Residue swaps in a minibinder against a YokU family protein

The target was a YokU family protein from Bacillaceae.

Target sequence: MQCKWCNSVNAFDSLEPAYWELPDGTRAVEMKDVPSIKCPDCDMVYIEEDMIEKIETHLMLINTKNLGATFTFKEFMDQPTLLKKNYFALNENS

Starting binder sequence: RRYLNLPDNFVYVSYTERVVDGLVIVVYDLYNINKDEYYRVRAFYKLEDDRPVSVVMRDSRRALQ

Predicted structure:
């Protein structure tokens, strides 16, 4: 696929670490195995907008104190939402 | 200041920098001349380092309209 950074056509889907600032601005956390795009020609790793929106929405709905400083994307998405909306969101994807 | 190593078709539109939890977080608004698109990019750096340890890119059309 085409890289947004260097216009290479060799970019590909990958699971990569990323850092995220929590919504209150008090912590930065490392999220592992995030669905990302990696470009082998410029070595940039980036996350597509729809995935970023999903992550940022989920961050607003969970209690992040349970996660610590480092966790996987799976652990992050498995956190219960404050209103149990996560269950209905999974049905929407299916 | 800390800048990404970008091709010439990217123009920096804005720059904000802050320190959180021992990391330097820089938020850029970028414009891609070739695609006529805007991006909001968060780059995370270690203190005293000008190479990012992580870069998260978001299409920022909503943020700039």
């Amino acid at each position: 696929m085409q890289c947004k950074w260097c216009n290479s056509v060799n970019a590909f889907d990958s699971l990569e670490p990323a850092y995220w600032e929590l919504p209150d601005g008090t912590r930065a956390v490392e999220m592992k195995d995030v669905p990302s795009i990696k470009c082998p020609d410029c070595d940039m790793v980036y996350i597509e907008e729809d995935m970023i929106e999903k992550i940022e929405t989920h961050l607003m709905l969970i209690n992040t104190k349970n996660l610590g400083a480092t966790f996987t994307f799976k652990e992050f998405m498995d956190q219960p939402t404050l209103l149990k909306k996560n269950y209905f969101a999974l049905n929407e994807n299916s | 200041r800390r800048y990404l190593n970008l091709p010439d078709n990217f123009v920096y539109v804005s720059y904000t920098e802050r320190v959180v939890d021992g990391l330097v977080i820089v938020v850029y608004d970028l414009y891609n001349i070739n695609k006529d698109e805007y991006y909001r990019v968060r780059a995370f750096y270690k203190l005293e380092d000008d190479r990012p340890v992580s870069v998260v890119m978001r299409d920022s059309r909503r943020a700039l309209q």

Nothing was assayed; all structures and effects on binding were predicted by a model.

The binder containing V20H was predicted to bind about as tightly as the starting design, which remained the template (the best design so far). In the first strand, histidine lay against target R27 as valine had. Binder F44 gained contact with target E21, while binder R18 lost its hydrogen bond to the target G25 backbone.

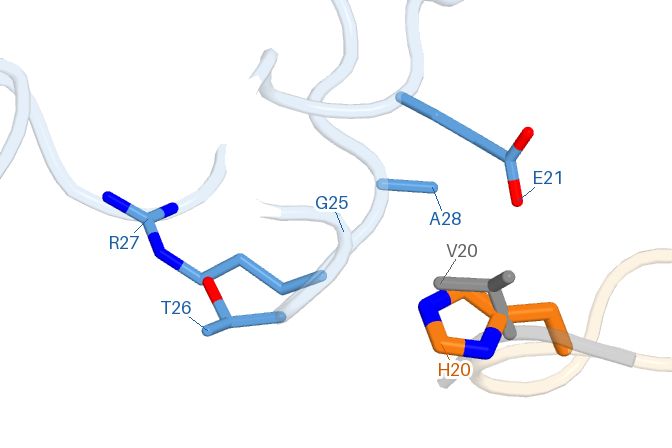
Binder V20H near target E21, G25 and R27, with the old side chain gray, the new one orange and target residues blue. The close-ups each come from a single predicted structure, whose polar contacts are dashed; the text goes by what most predictions agree on, which may be fewer bonds.

Within the binder, F10L and R58K together left predicted affinity essentially unaltered and were not kept. Leucine replaced phenylalanine against target W5. In the fourth strand, lysine preserved the salt bridge to target E56, though not arginine's contact with target I52.

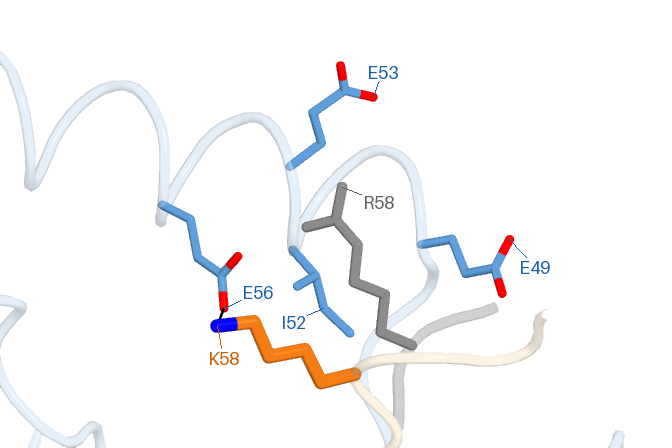
Binder R58K with target E49, I52, E53 and E56.

Computed affinity following K35A and V56Q was far higher, and this variant became the template. Loop residue K35 had only grazed the target, and alanine made no lasting contact. Q56 retained valine's packing against target W20 and I52 and added a hydrogen bond to the target Y19 backbone, while binder V55 formed a backbone hydrogen bond with target I47. Firmer anchoring of the fourth strand was a plausible cause, although neither swap was tested alone here.

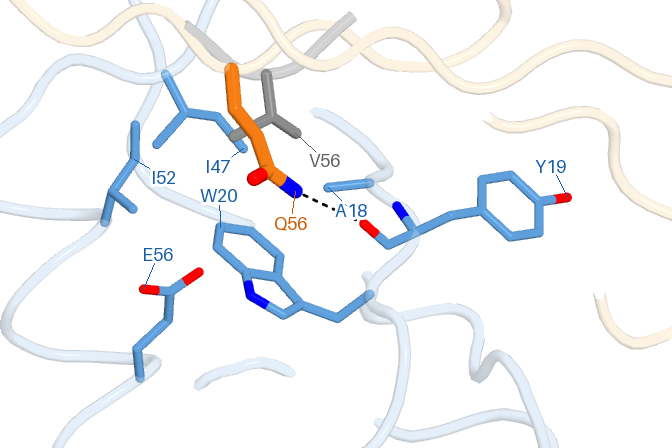
Binder V56Q with target Y19, W20, I47 and I52.

Variant V53L roughly matched the template in predicted affinity and was set aside. Both side chains rested on target Y19 from the fourth strand, so the extra carbon appeared to add little.

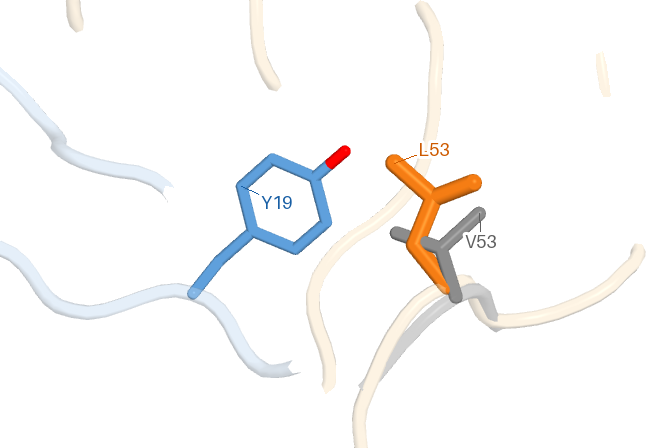
Binder V53L with target Y19.

When F44V was introduced, modelled binding was impaired, and F44 stayed. From the third strand, phenylalanine had spanned target Y19 and W20, whereas valine reached only Y19. Binder L4 and S54 also lost packing contacts. This aromatic patch probably needed the larger side chain.

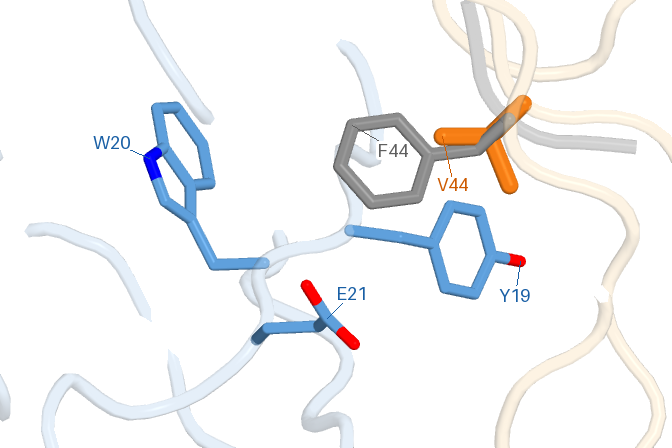
Binder F44V with target Y19, W20 and E21.

The L6I variant was expected to be about as able to bind as the template, which was unchanged. Either isomer at this loop position lay against target W5, suggesting that branching mattered little.

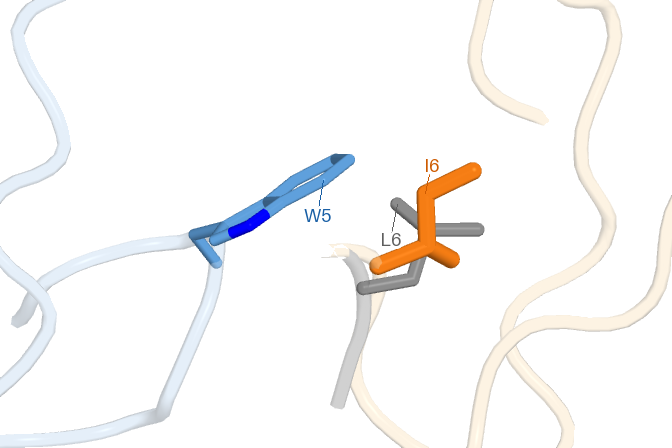
Binder L6I with target W5.

The sequence containing V20H, now alongside A35 and Q56, was predicted to bind more tightly and became the template. Histidine kept valine's packing on target E21 and R27 and added hydrogen bonds to target E21 and the G25 backbone. These bonds had not formed in the earlier V20H variant, so the benefit apparently depended on how the rest of the binder sat.

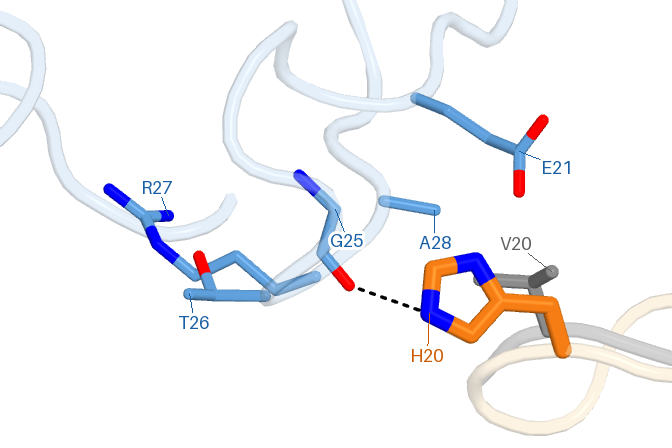
Binder V20H with target E21, G25 and R27.

Within the binder, the reversion A35K did not appreciably alter predicted affinity, and alanine stayed. Lysine formed a hydrogen bond to target N7 where alanine had no steady partner. Its neutrality pointed to V56Q as the main source of the earlier paired gain.

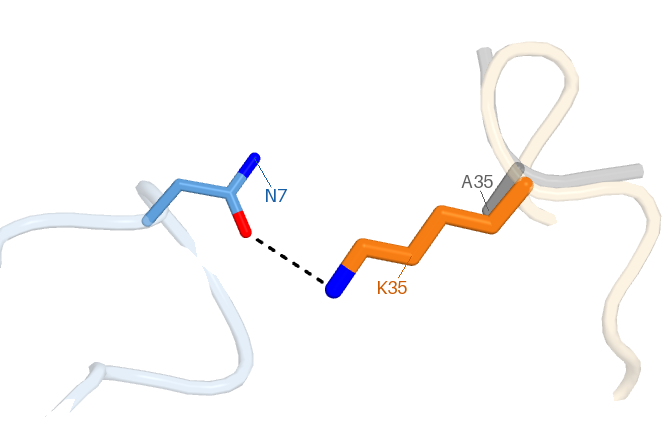
Binder A35K with target N7.

Computed affinity following L30Q was lower, and the swap was dropped. Glutamine still touched target W5 from the second strand, but binder V41 lost that contact while binder N5 and P7 gained contacts there. A polar amide probably suited the tryptophan ring less well than leucine did.

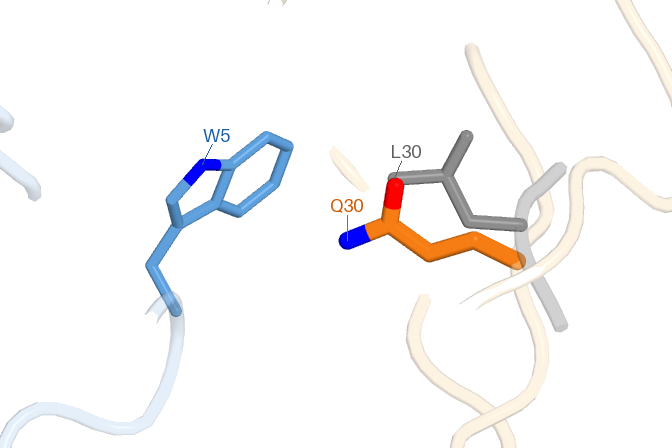
Binder L30Q with target W5.

The variant with V55I and Q56Y fell far below the template in predicted affinity. Position 55 exchanged its packing on target Y46 and its backbone hydrogen bond with target I47 for contact with target M44. Tyrosine kept glutamine's packing but lost the bond to the target Y19 backbone, and the salt bridge from binder R42 to target E56 disappeared. The added bulk may have unseated the fourth strand, though neither swap could be blamed separately.

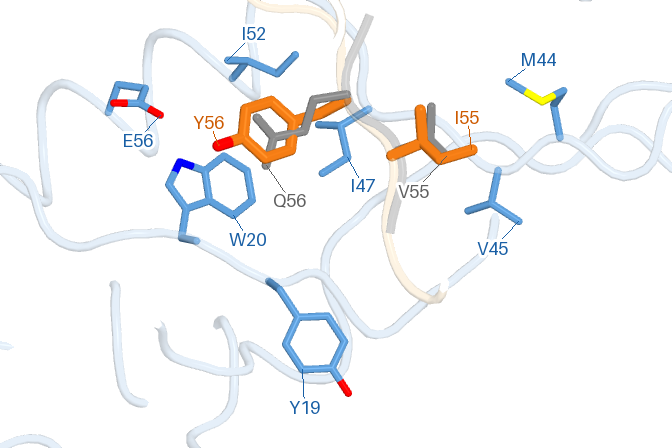
Binder Q56Y and V55I with target Y19, W20, M44, I47 and I52.

When L23I and D59R were introduced, modelled binding weakened, and both were discarded. Leucine had packed against target Y19, which isoleucine only brushed. D59 had sat near the like-charged target E49 but formed a salt bridge with target K4; arginine replaced that attraction with a likely repulsion. Either change could have contributed.

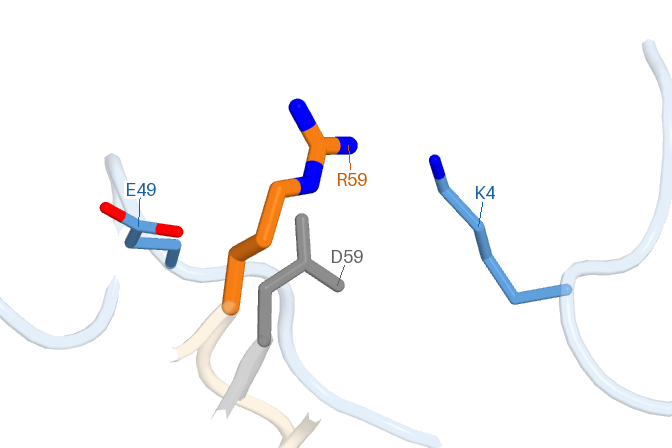
Binder D59R with target K4 and E49.

The F10L variant was expected to be better able to bind and became the template. Leucine, like phenylalanine, packed against target W5. Binder N5 gained a backbone hydrogen bond to that tryptophan and binder P7 moved against it, while binder V41 lost contact. The same shifts had accompanied L30Q, so they alone did not explain the gain. The earlier neutral result for F10L could have reflected R58K or the different template.

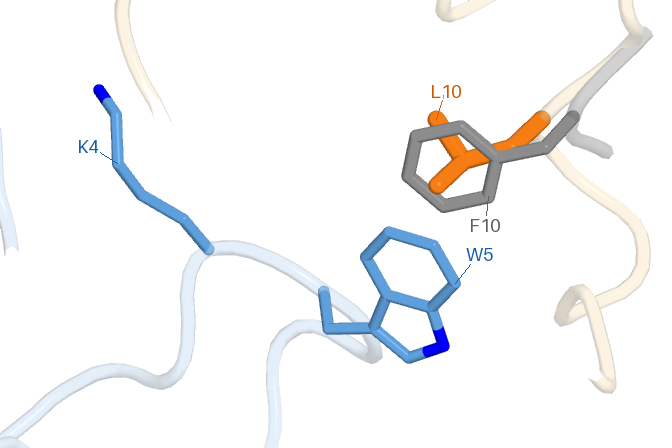
Binder F10L with target K4 and W5.

The sequence containing V53L, on this newer template, was predicted to bind with much the same tightness and was not adopted. Leucine again took over valine's contact with target Y19, with only minor packing shifts nearby.

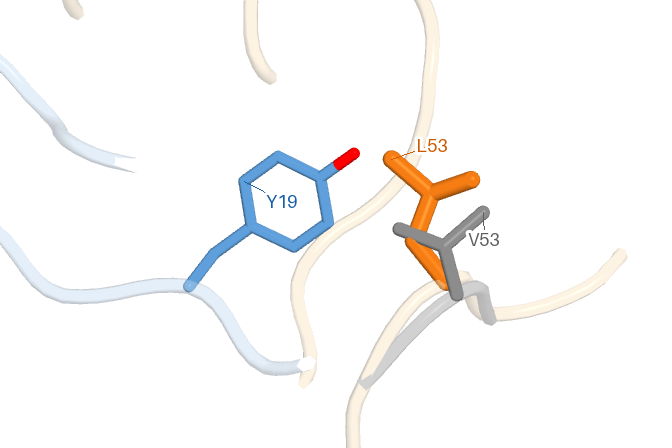
Binder V53L with target Y19.

Within the binder, L10F, Q56E and D59A together greatly decreased predicted affinity and were rejected. Phenylalanine still met target W5, but binder N5 lost its bond there. Glutamate at binder position 56 lost the hydrogen bond to the target Y19 backbone and placed a negative charge near target E56. Alanine gave up the salt bridge to target K4. All three were plausible contributors.

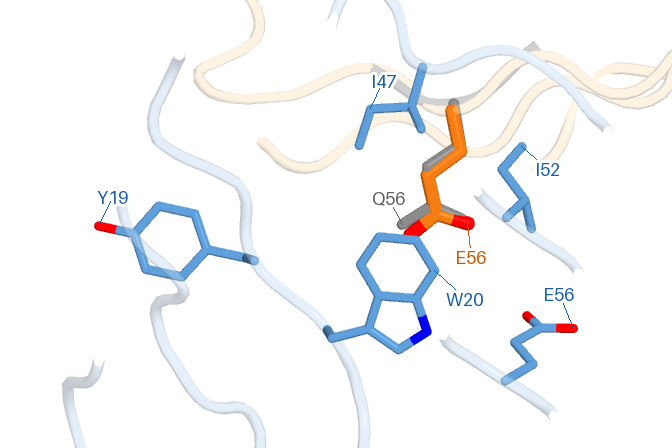
Binder Q56E with target Y19, W20, I52 and E56.

Computed affinity following H20V and K46R was lower, so the template stood. In a binder loop, arginine maintained lysine's hydrogen bond to target Y19. Valine kept histidine's packing but lost the hydrogen bonds to target E21 and G25, making it the likelier cause.

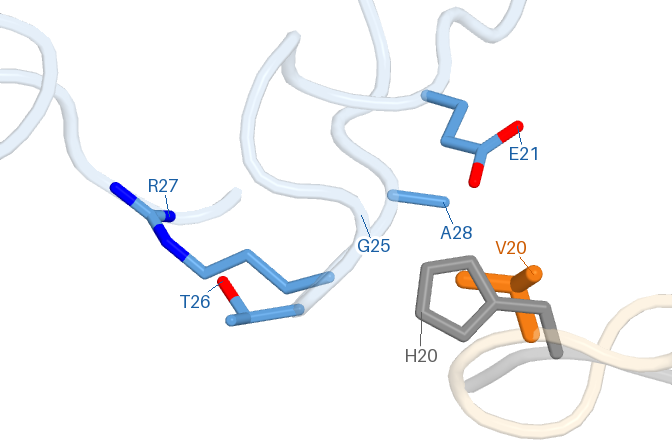
Binder H20V with target E21, G25 and R27.

The variant with I25R and L30F, both in the second strand, was far below the template in predicted affinity. Arginine added a salt bridge to isoleucine's contact with target E21, and phenylalanine stayed on target W5, but binder M57 lost a backbone hydrogen bond with target E49. The larger residues may have disturbed the fit; the contacts did not fully explain so large a drop.

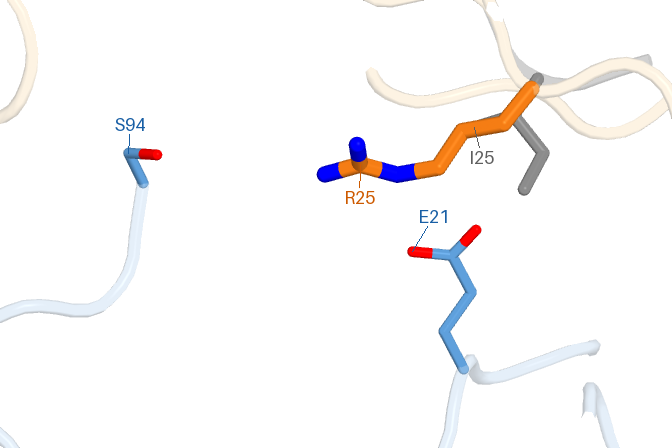
Binder I25R with target E21 and S94.

When N9H and V13L were introduced, modelled binding improved, and both were carried forward. Loop residue N9 had scarcely reached target N7, whereas histidine hydrogen-bonded to the target W5 backbone and lay against target C6. Position 13 had no steady target contact in either form. Histidine offered the more direct explanation, but was not tested alone.

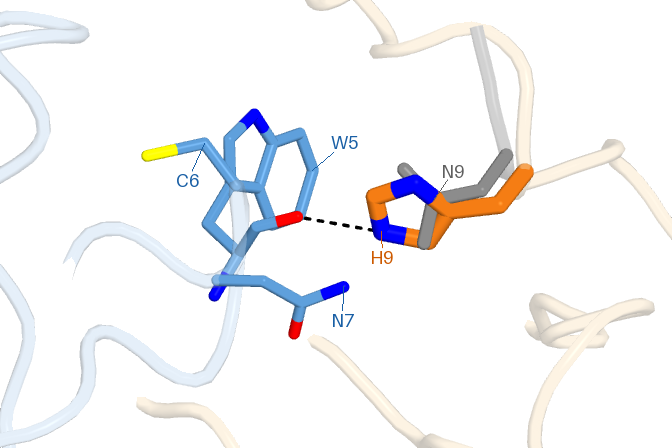
Binder N9H with target W5, C6 and N7.

The variant with N5P, A35K and A63P was expected to be better able to bind and became the template. Proline preserved the backbone hydrogen bond from position 5 to target W5, K35 only skimmed target Q2 and N7, and position 63 stayed out of steady contact. The contacts did not account for the gain, although the prolines may have stiffened their loops.

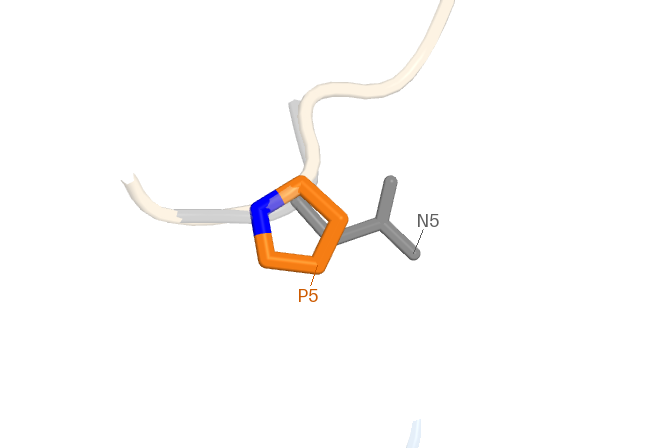
Binder N5P, with no target residue close enough to be drawn.

The sequence containing L4F and H20K was predicted to bind more loosely and was not retained. Phenylalanine replaced leucine against target W5, and neighbouring binder P5 lost its backbone bond there. Lysine kept histidine's bond to the target G25 backbone but lost the one to target E21, despite its complementary charge. The salt bridge from binder R42 to target E56 also broke. The two swaps' effects could not be separated.

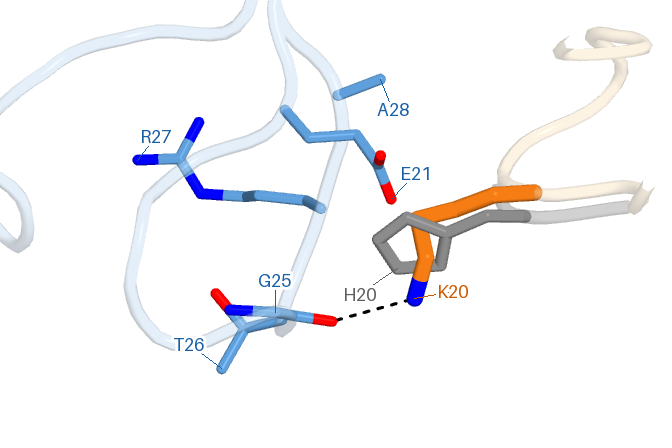
Binder H20K with target E21, G25 and R27.

The best design was therefore the variant that introduced the two prolines. It differed from the start by N5P, N9H, F10L, V13L, V20H, V56Q and A63P, and was predicted to bind far better, with a confidently modelled interface.

Final binder sequence: RRYLPLPDHLVYLSYTERVHDGLVIVVYDLYNINKDEYYRVRAFYKLEDDRPVSVQMRDSRRPLQ

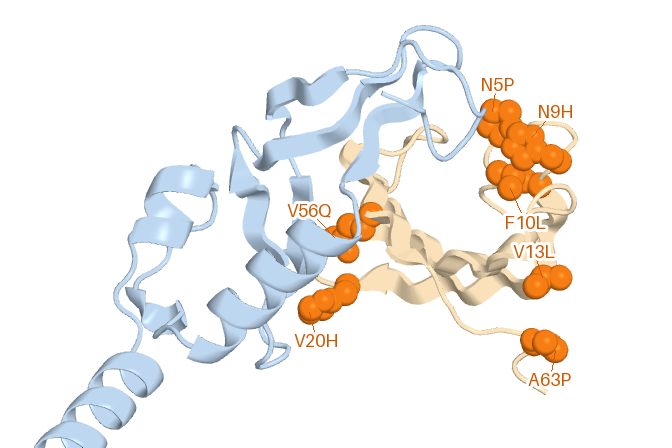
The final complex, with the target pale blue, the binder pale orange and side chains that differ from the start as orange spheres.

Overall, the predictions favored a binder whose V55 and M57 paired backbone to backbone with target I47, with a neutral glutamine at position 56 packing on target W20 and I52 and hydrogen-bonding to the target Y19 backbone. Around target W5 they favored leucines at binder positions 4, 10 and 30, leucine or isoleucine at 6, and probably histidine at 9. Target Y19 and W20 were best served by the large aromatic F44, with L23 and either valine or leucine at 53 alongside. Histidine suited binder position 20 when it could hydrogen-bond to target E21 and G25. Salt bridges ran from binder R18 to target E21, binder R42 and R58 to target E56, and binder D59 to target K4.

The predictions disfavored a small residue at binder position 44 and a polar one at 30. On the less certain evidence of combined swaps, they also disfavored extra bulk at 25, 30, 55 and 56, a negative charge at 56, and loss of the acid at 59.